User: The target is a bacterial DUF3574 domain-containing protein.

Target sequence: MRRLAPLFILWAIACSSVLYVREQCDTLYFGTARPDGTSVTDAEWRQFVREVIEPHVPGFTQWAAQGEWKGKSEATHIVQIVHSAREQPPIAQMIAEYKQRFAQESVLHVRSIVWLQVR

Starting nanobody, numbered sequentially: QVQLVESGGGLVQAGGSLRLSCAASGFTVSTWFLYWYRQAPGKEREWVAAIYPNDGITRYADSVKGRFTISRDNAKNTVYLQMNSLKPEDTAVYYCNVKNYTEDETVKTYWGQGTQVTVSA

Predicted complex (target, then binder):
């Protein structure tokens, strides 16, 4: 019974233990404070999502947060996109659109490598 | 000067087909992001389809996937939306939209005036 644990069985077990796929996770932090003292409204944000994000990204997760920088707090919309390296969303274009629509100087973009499994 | 002229709208029965055209001038369609949007009465305007510059990657809203096809004809400088298996819910004004993202992060965007599509039950 122990003489030939078939190398294929051990190999198959080792291969099945690598069930996670390596992908990219792009997280975008859209600050809502404007230079003129106004804020990006929820309606303006929903319009941006429908017109700019949805045409460029097949799936994403978003949530609201508060950003803190040098003692100032700012409501922030966070968009997280998990994708393969082959399916690069046009992130620079979405950032450029946000900056132009809402007079923003920058959008924080964090890219991470993730190992994921859809169960 | 960028101009967009939509055409091809009309009245069609459910299950029918239409092809919308967006004739463009003032830029080359193959190098810009090209979109179709629609707005039904009493609703917000919604994205329908996109075709990306150069490689021509296409994307569709879930509500039209498998029924609608966006394409471009570079020789005619025209964007198309082929709409098959039309439903009454597809009744809307359809808009062509085009965008260019320049290296200085300026976004140039232009809208057509729209073409009406009416799908009868």
């Amino acid at each position: 019974m122990r003489r030939l644990a078939p190398l294929f069985i051990l190999w198959a077990i080792a291969c099945s233990s690598v069930l996670y796929v390596r992908e990219q996770c792009d997280t975008l932090y859209f600050g809502t404070a404007r230079p003129d003292g106004t804020s990006v409204t929820d309606a303006e944000w929903r319009q941006f999502v429908r017109e700019v994000i949805e045409p460029h990204v097949p799936g994403f997760t978003q949530w609201a947060a508060q950003g803190e920088w040098k003692g100032k707090s700012e409501a922030t919309h966070i968009v997280q996109i998990v994708h393969s390296a082959r399916e690069q969303p046009p992130i620079a274009q979405m950032i450029a659109e946000y900056k132009q629509r809402f007079a923003q100087e920058s959008v924080l973009h964090v890219r991470s490598i993730v190992w994921l499994q859809v169960r | 000067q960028v101009q967009l002229v939509e055409s091809g709208g009309g009245l069609v029965q459910a299950g029918g087909s239409l092809r919308l055209s967006c004739a463009a001038s003032g830029f080359t369609v193959s190098t810009w992001f090209l979109y179709w949007y629609r707005q039904a009465p009493g609703k917000e305007r919604e994205w329908v389809a996109a075709i990306y510059p150069n490689d021509g990657i296409t994307r569709y809203a879930d509500s039209v996937k498998g029924r609608f096809t966006i394409s471009r004809d570079n020789a005619k400088n025209t964007v198309y939306l082929q709409m098959n298996s039309l439903k009454p819910e597809d009744t809307a004004v359809y808009y062509c939209n085009v965008k260019n993202y320049t290296e200085d992060e300026t976004v140039k965007t232009y809208w057509g005036q729209g073409t009406q599509v009416t799908v009868s039950a």

Nothing here is measured; all structures and effects on binding are computed predictions.

The first mutant combines R59K and Y101N. Binder R59 rests against target H56 and P58, while Y101 contacts target Q93 and hydrogen-bonds to E97. Does the pair affect binding at all?

Expert: Yes, it greatly weakens predicted binding. No reliable pose emerges, so lost contacts are only a plausible cause, and neither mutation can be singled out.

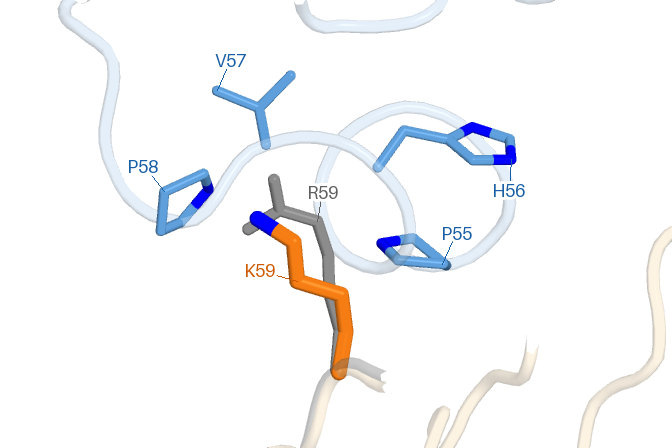
R59K overlaid on the earlier pose by target P55, H56, V57 and P58, with the old side chain gray, the new orange and the target blue. These views use one predicted model apiece and draw its polar contacts as dashes; a bond that most other predictions lack is treated as absent in the text.

User: Next come F33L and T106K. F33 lies against target H56 and Q93, and T106 grazes target Q100. What's the effect?

Expert: Negative, and strongly so in the prediction. The binder cannot be placed confidently; leucine may fill the space by target H56 less well than a ring.

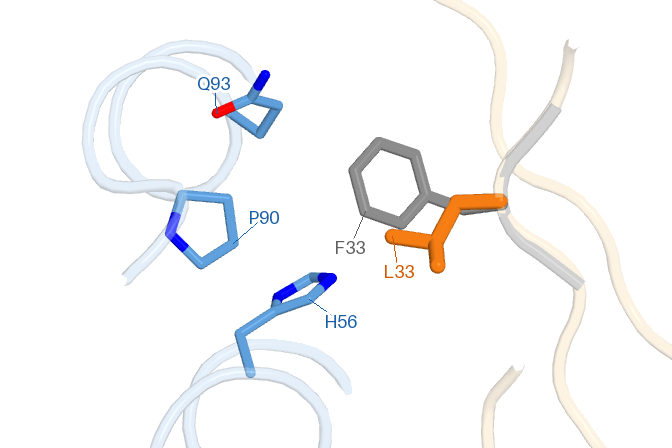
F33L on the earlier pose, near target H56, P90 and Q93.

User: Y52 contacts target H56 and P90, hydrogen-bonding to the H56 backbone, and binder K99 salt-bridges target E97. Will the target be bound less tightly after Y52S and K99P?

Expert: Yes, far less tightly, as modelled. The pose is uncertain, but proline removes a positive charge and may distort CDR3.

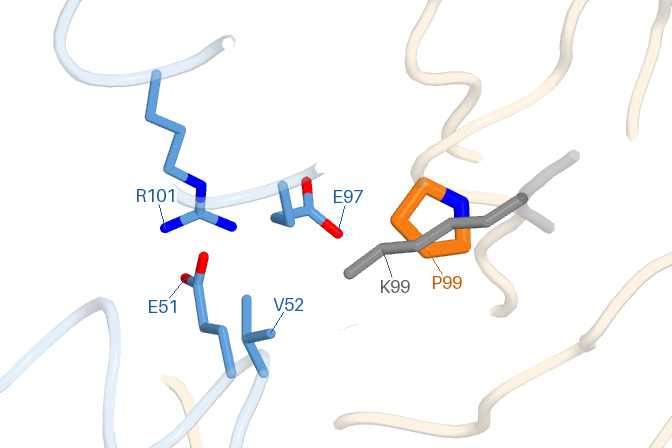
K99P on the earlier pose, near target E51, E97 and R101.

User: F33W alone enlarges the ring touching target H56 and Q93. Does this mutant bind more or less avidly?

Expert: Apparently neither; predicted binding looks unchanged, so F33 stays. W33 also reaches target P90, but binder Y52 loses that contact, suggesting a trade.

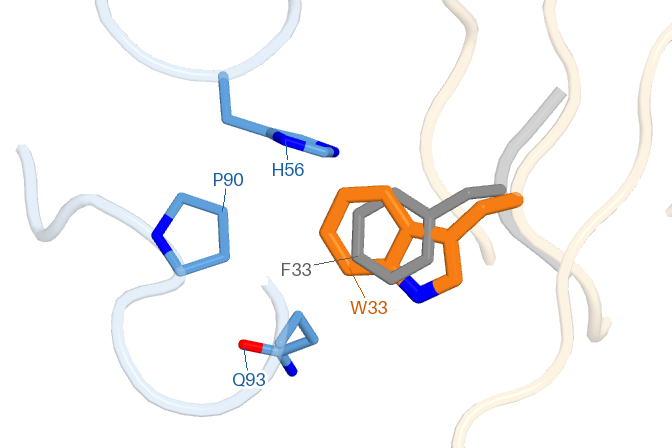
F33W with target H56, P90 and Q93.

User: Y52E and R59K replace two residues that meet target H56, along with P90 and P58 respectively. Briefly, how does binding change?

Expert: They erode predicted binding. K59 hydrogen-bonds to the target H56 backbone, but E52 only brushes that residue, and binder F33 loses target Q93. Thinner packing may be responsible.

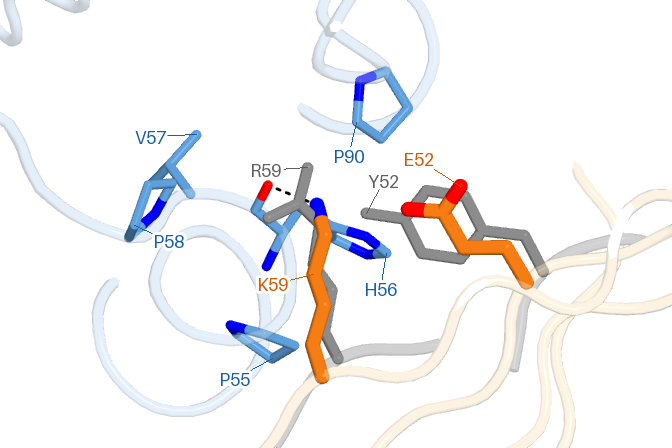
R59K and Y52E with target H56, P58 and P90.

User: R59 lies on target H56 and P58, and E105 salt-bridges the target's own K99. What's the binding outcome of R59L with E105D?

Expert: A large predicted reduction, with no dependable pose. Losing arginine's reach and charge could matter, as could shortening the acid.

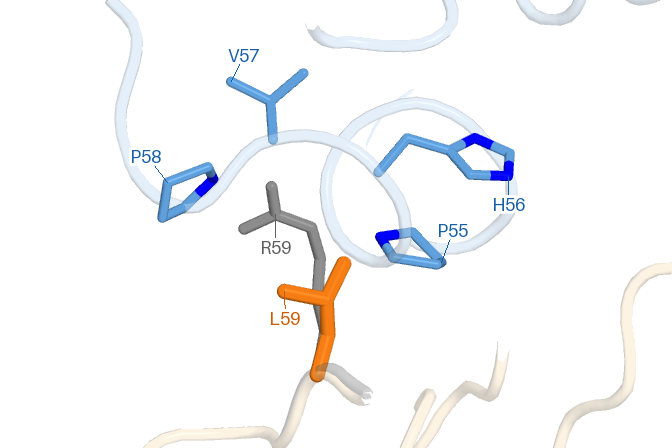
R59L on the earlier pose, near target H56 and P58.

User: F33L returns, beside target H56 and Q93, now with V107L. V107 nestles against target A96, E97 and Q100, its backbone hydrogen-bonding to Q100. Do they do anything to binding?

Expert: Yes, they are predicted to weaken it severely. The placement is unresolved, though both positions remain hydrophobic, which hints that shape matters.

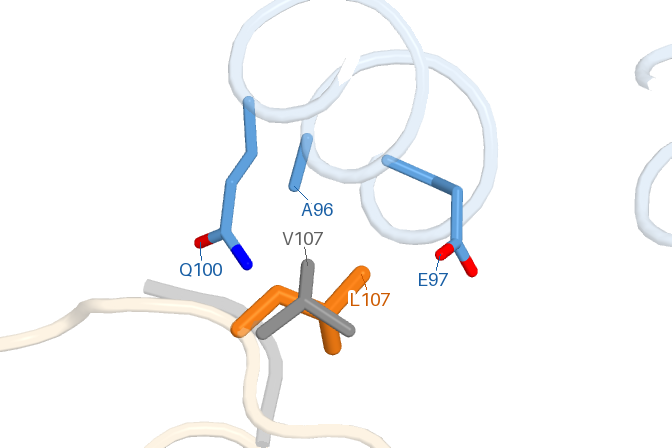
V107L on the earlier pose, near target A96, E97 and Q100.

User: N54G changes a CDR2 residue with no lasting target contact. Its effect?

Expert: Neutral, as computed, and it is not kept. G54 makes no steady contact either, which probably explains the tolerance despite small gains elsewhere.

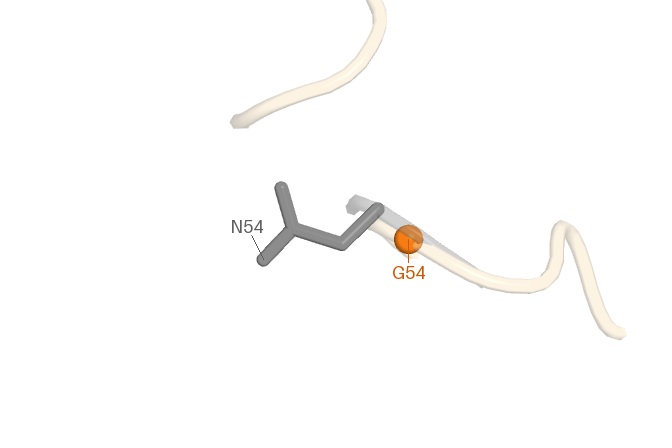
N54G, with no target residue close enough to draw.

User: Binder K99 and Y101 both engage target E97, by salt bridge and hydrogen bond respectively. Is the target held less tightly after K99V and Y101F?

Expert: Yes, the expected hold is much looser. There is no trustworthy pose, but neither new side chain can form those polar bonds, a likely cost.

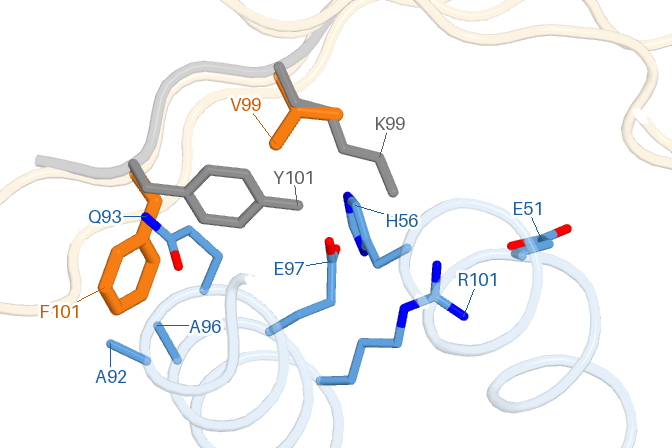
K99V and Y101F on the earlier pose, near target E51, Q93 and E97.

User: F33Y adds a hydroxyl by target H56 and Q93, and V107Y enlarges the residue against target A96, E97 and Q100. Does the mutant bind more or less avidly?

Expert: Less avidly, the prediction suggests. Its contacts are uncertain; either tyrosine might crowd its site.

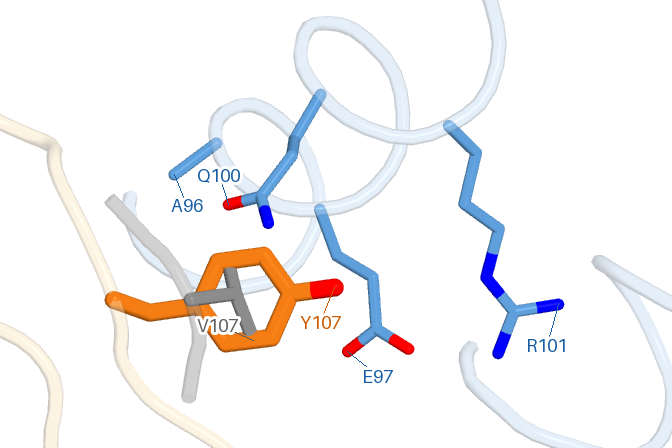
V107Y with target A96, E97, Q100 and R101.

User: F33I removes the ring against target H56 and Q93, and E105I the salt bridge to target K99. What happens?

Expert: Predicted binding erodes sharply, leaving no convincing pose. Every mutant so far lacking a ring at 33 fares badly, which suggests it matters, although each carries a second mutation.

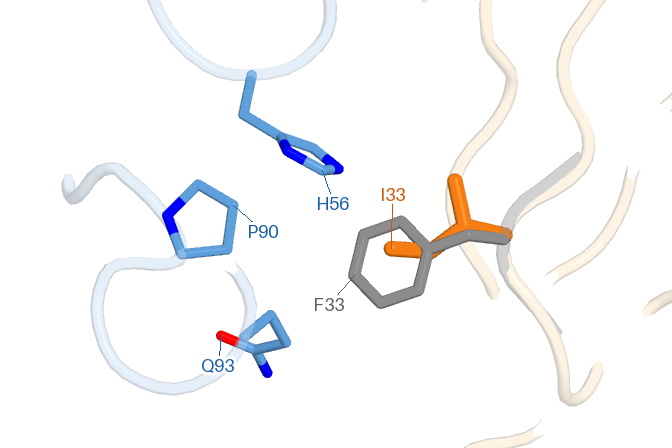
F33I on the earlier pose, near target H56, P90 and Q93.

User: E105G also removes the bridge to target K99, and comes with T109N, where threonine has no stable target contact. What's the outcome?

Expert: A predicted improvement, making this the current lead. G105 skims target A96 and Q100, and N109 skims target E97 and R101. Binder Y35 gains packing with target H56, and R59 a hydrogen bond to the target E54 backbone. Both gains also accompany the neutral N54G, so they hardly explain the result. CDR3 may settle more comfortably, through either mutation.

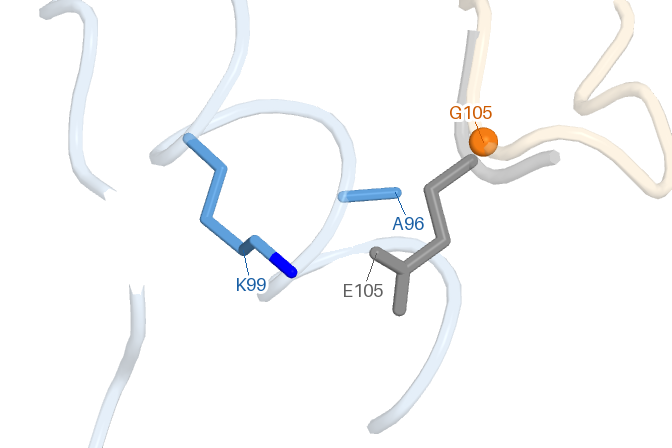
E105G with target A96 and K99.

User: In the current lead, G105 lightly touches target A96 and Q100, and T106 brushes Q100 too. Do G105D and T106N alter binding at all?

Expert: Yes, they weaken modelled binding. D105 restores the bridge to target K99 and N106 still grazes target Q100, but binder R59 and K99 lose hydrogen bonds to the target backbone at E54 and E51. The bridge seems not to repay those losses.

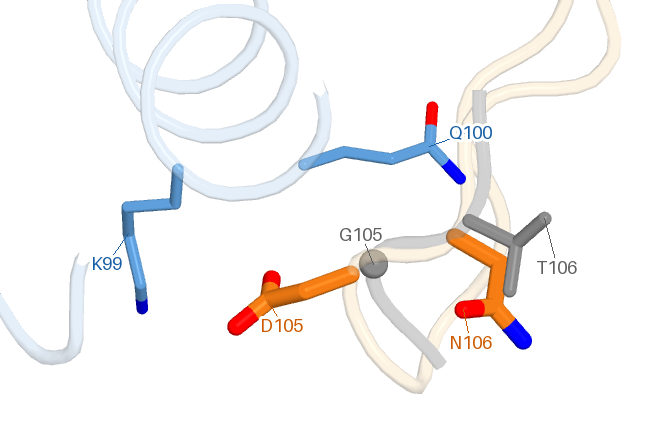
G105D and T106N with target K99 and Q100.

User: R59 now hydrogen-bonds to the target backbone at E54, P55 and V57, while N109 just reaches target E97 and R101. What's the effect of R59I with N109R?

Expert: Negative, by a wide predicted margin, and the pose is unreliable. Isoleucine's side chain cannot make those bonds, and R109 might be repelled by target R101.

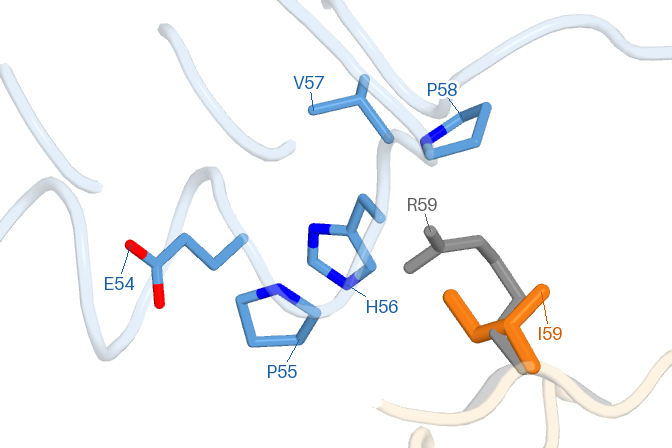
R59I on the earlier pose, near target E54, P55, H56, V57 and P58.

User: Y101 sits against target Q93 and hydrogen-bonds to E97. Will the target be bound less tightly after Y101I alone?

Expert: Yes, less tightly, by prediction. I101 contacts target Q93 and A96 but cannot hydrogen-bond to E97, and the bonds to the target backbone at E54 and E51 also go. Hydrophobic packing alone seems a poor substitute for tyrosine.

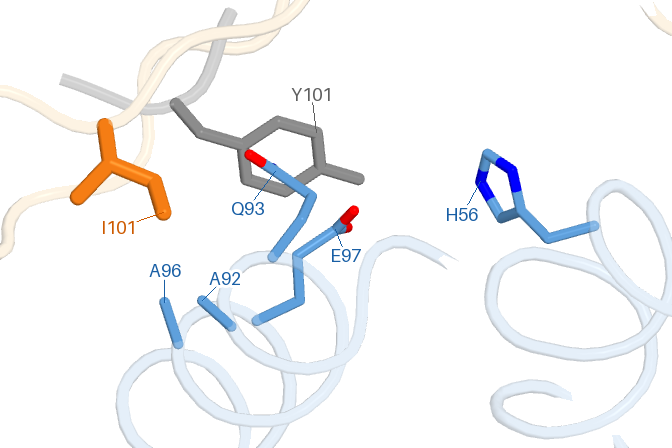
Y101I with target Q93, A96 and E97.

User: In the current lead, F33 touches target H56, P90 and Q93. After F33W in this background, is binding more or less avid?

Expert: More avid, it seems from the prediction, and W33 joins the current lead. It touches the same residues, while binder K99 loses its bond to target E51, so the contacts leave the gain unexplained. The larger ring may fit better alongside the altered CDR3, since the same mutation is neutral in the starting design.

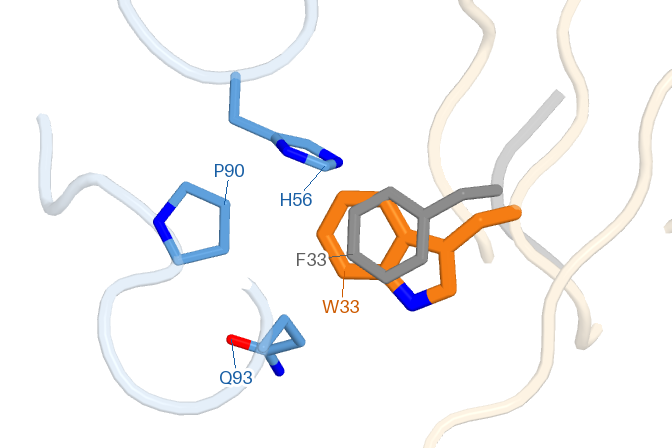
F33W beside target H56, P90 and Q93.

User: Y52 now leans on target H56, and binder K99 salt-bridges target E97. Explain briefly how Y52T with K99R changes binding.

Expert: The pair boosts predicted binding, and both enter the current lead. T52 has no steady contact, while R99 keeps the bridge and hydrogen-bonds to the target E51 backbone, despite the positive target R101 nearby. Binder E44 gains a bridge to target R46, though some packing against target Q93 and P58 is lost. Arginine's ability to engage two partners may help, but its contribution is not isolated.

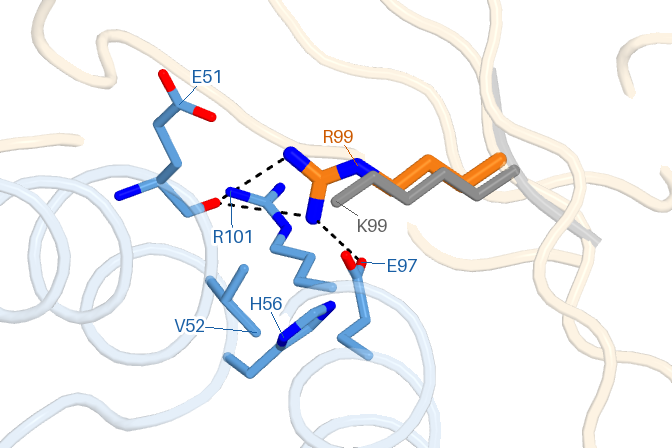
K99R with target E51, E97 and R101.

User: V107 fits against target A96, E97 and Q100, with a backbone hydrogen bond to Q100. What's the binding outcome of V107I?

Expert: A predicted reduction. I107 keeps the packing but loses the hydrogen bond, perhaps because its extra carbon pushes the backbone away.

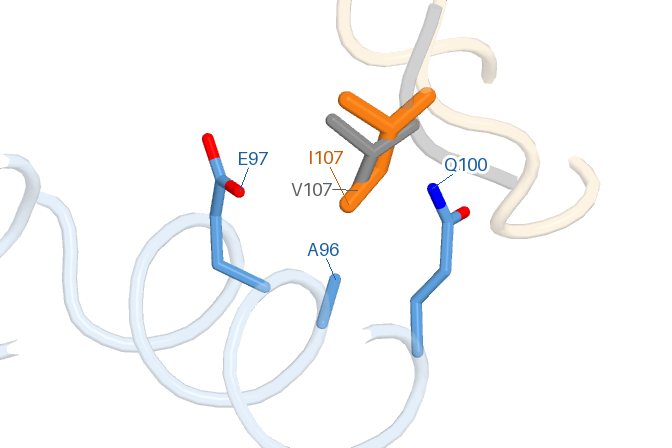
V107I with target A96, E97 and Q100.

User: Y101 contacts target Q93 and hydrogen-bonds to E97, and N109 grazes target E97 and R101. Do Y101T and N109S do anything to binding?

Expert: Yes, computed binding is much weaker. T101 only skims target Q93 and A96, and S109 makes no lasting contact. Binder W33 and Y35 gain hydrogen bonds to target Q93, apparently too little to compensate.

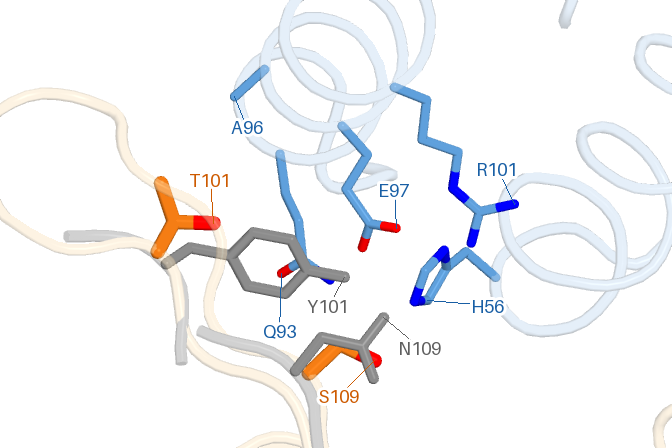
Y101T and N109S with target Q93, A96, E97 and R101.

User: Which design is best overall?

Expert: The one carrying F33W, Y52T, K99R, E105G and T109N. It is predicted to bind far better than the start, with moderate confidence in the modelled interface.

Its sequence: QVQLVESGGGLVQAGGSLRLSCAASGFTVSTWWLYWYRQAPGKEREWVAAITPNDGITRYADSVKGRFTISRDNAKNTVYLQMNSLKPEDTAVYYCNVRNYTEDGTVKNYWGQGTQVTVSA

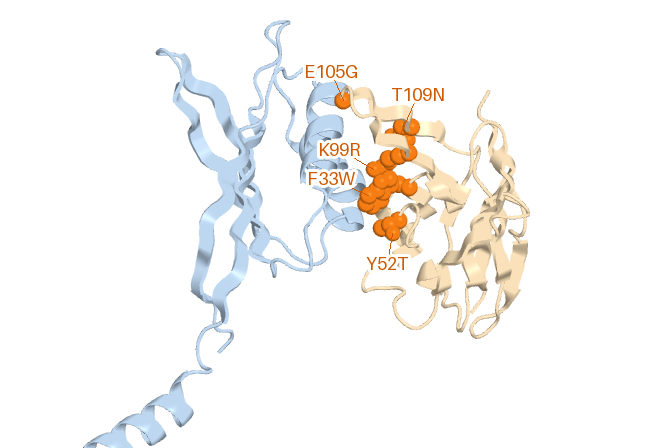
The whole final complex, target pale blue and binder pale orange, with side chains that differ from the start as orange spheres.

User: What does this target want from a binder?

Expert: The predictions favor polar partners for target E97: arginine at binder position 99, which also reaches the target E51 backbone, and tyrosine at 101. They favor a compact valine at 107 against target A96, E97 and Q100, and an aromatic ring at 33 against target H56 and P90, preferably tryptophan once G105 and N109 are present.

Unmutated binder residues carry the rest. Y35 and W47 cover target P55 and its neighbors, Y37, R45 and W111 meet target E51, and E44 and E46 pair with target R46 and R50.

The predictions argue against enlarging V107, replacing Y101, or using an aliphatic residue at 33 or an uncharged one at 99. Keeping R59 also looks prudent, though these last three cautions rest on double mutants. Neither Y52 nor a salt bridge from 105 to target K99 appears essential.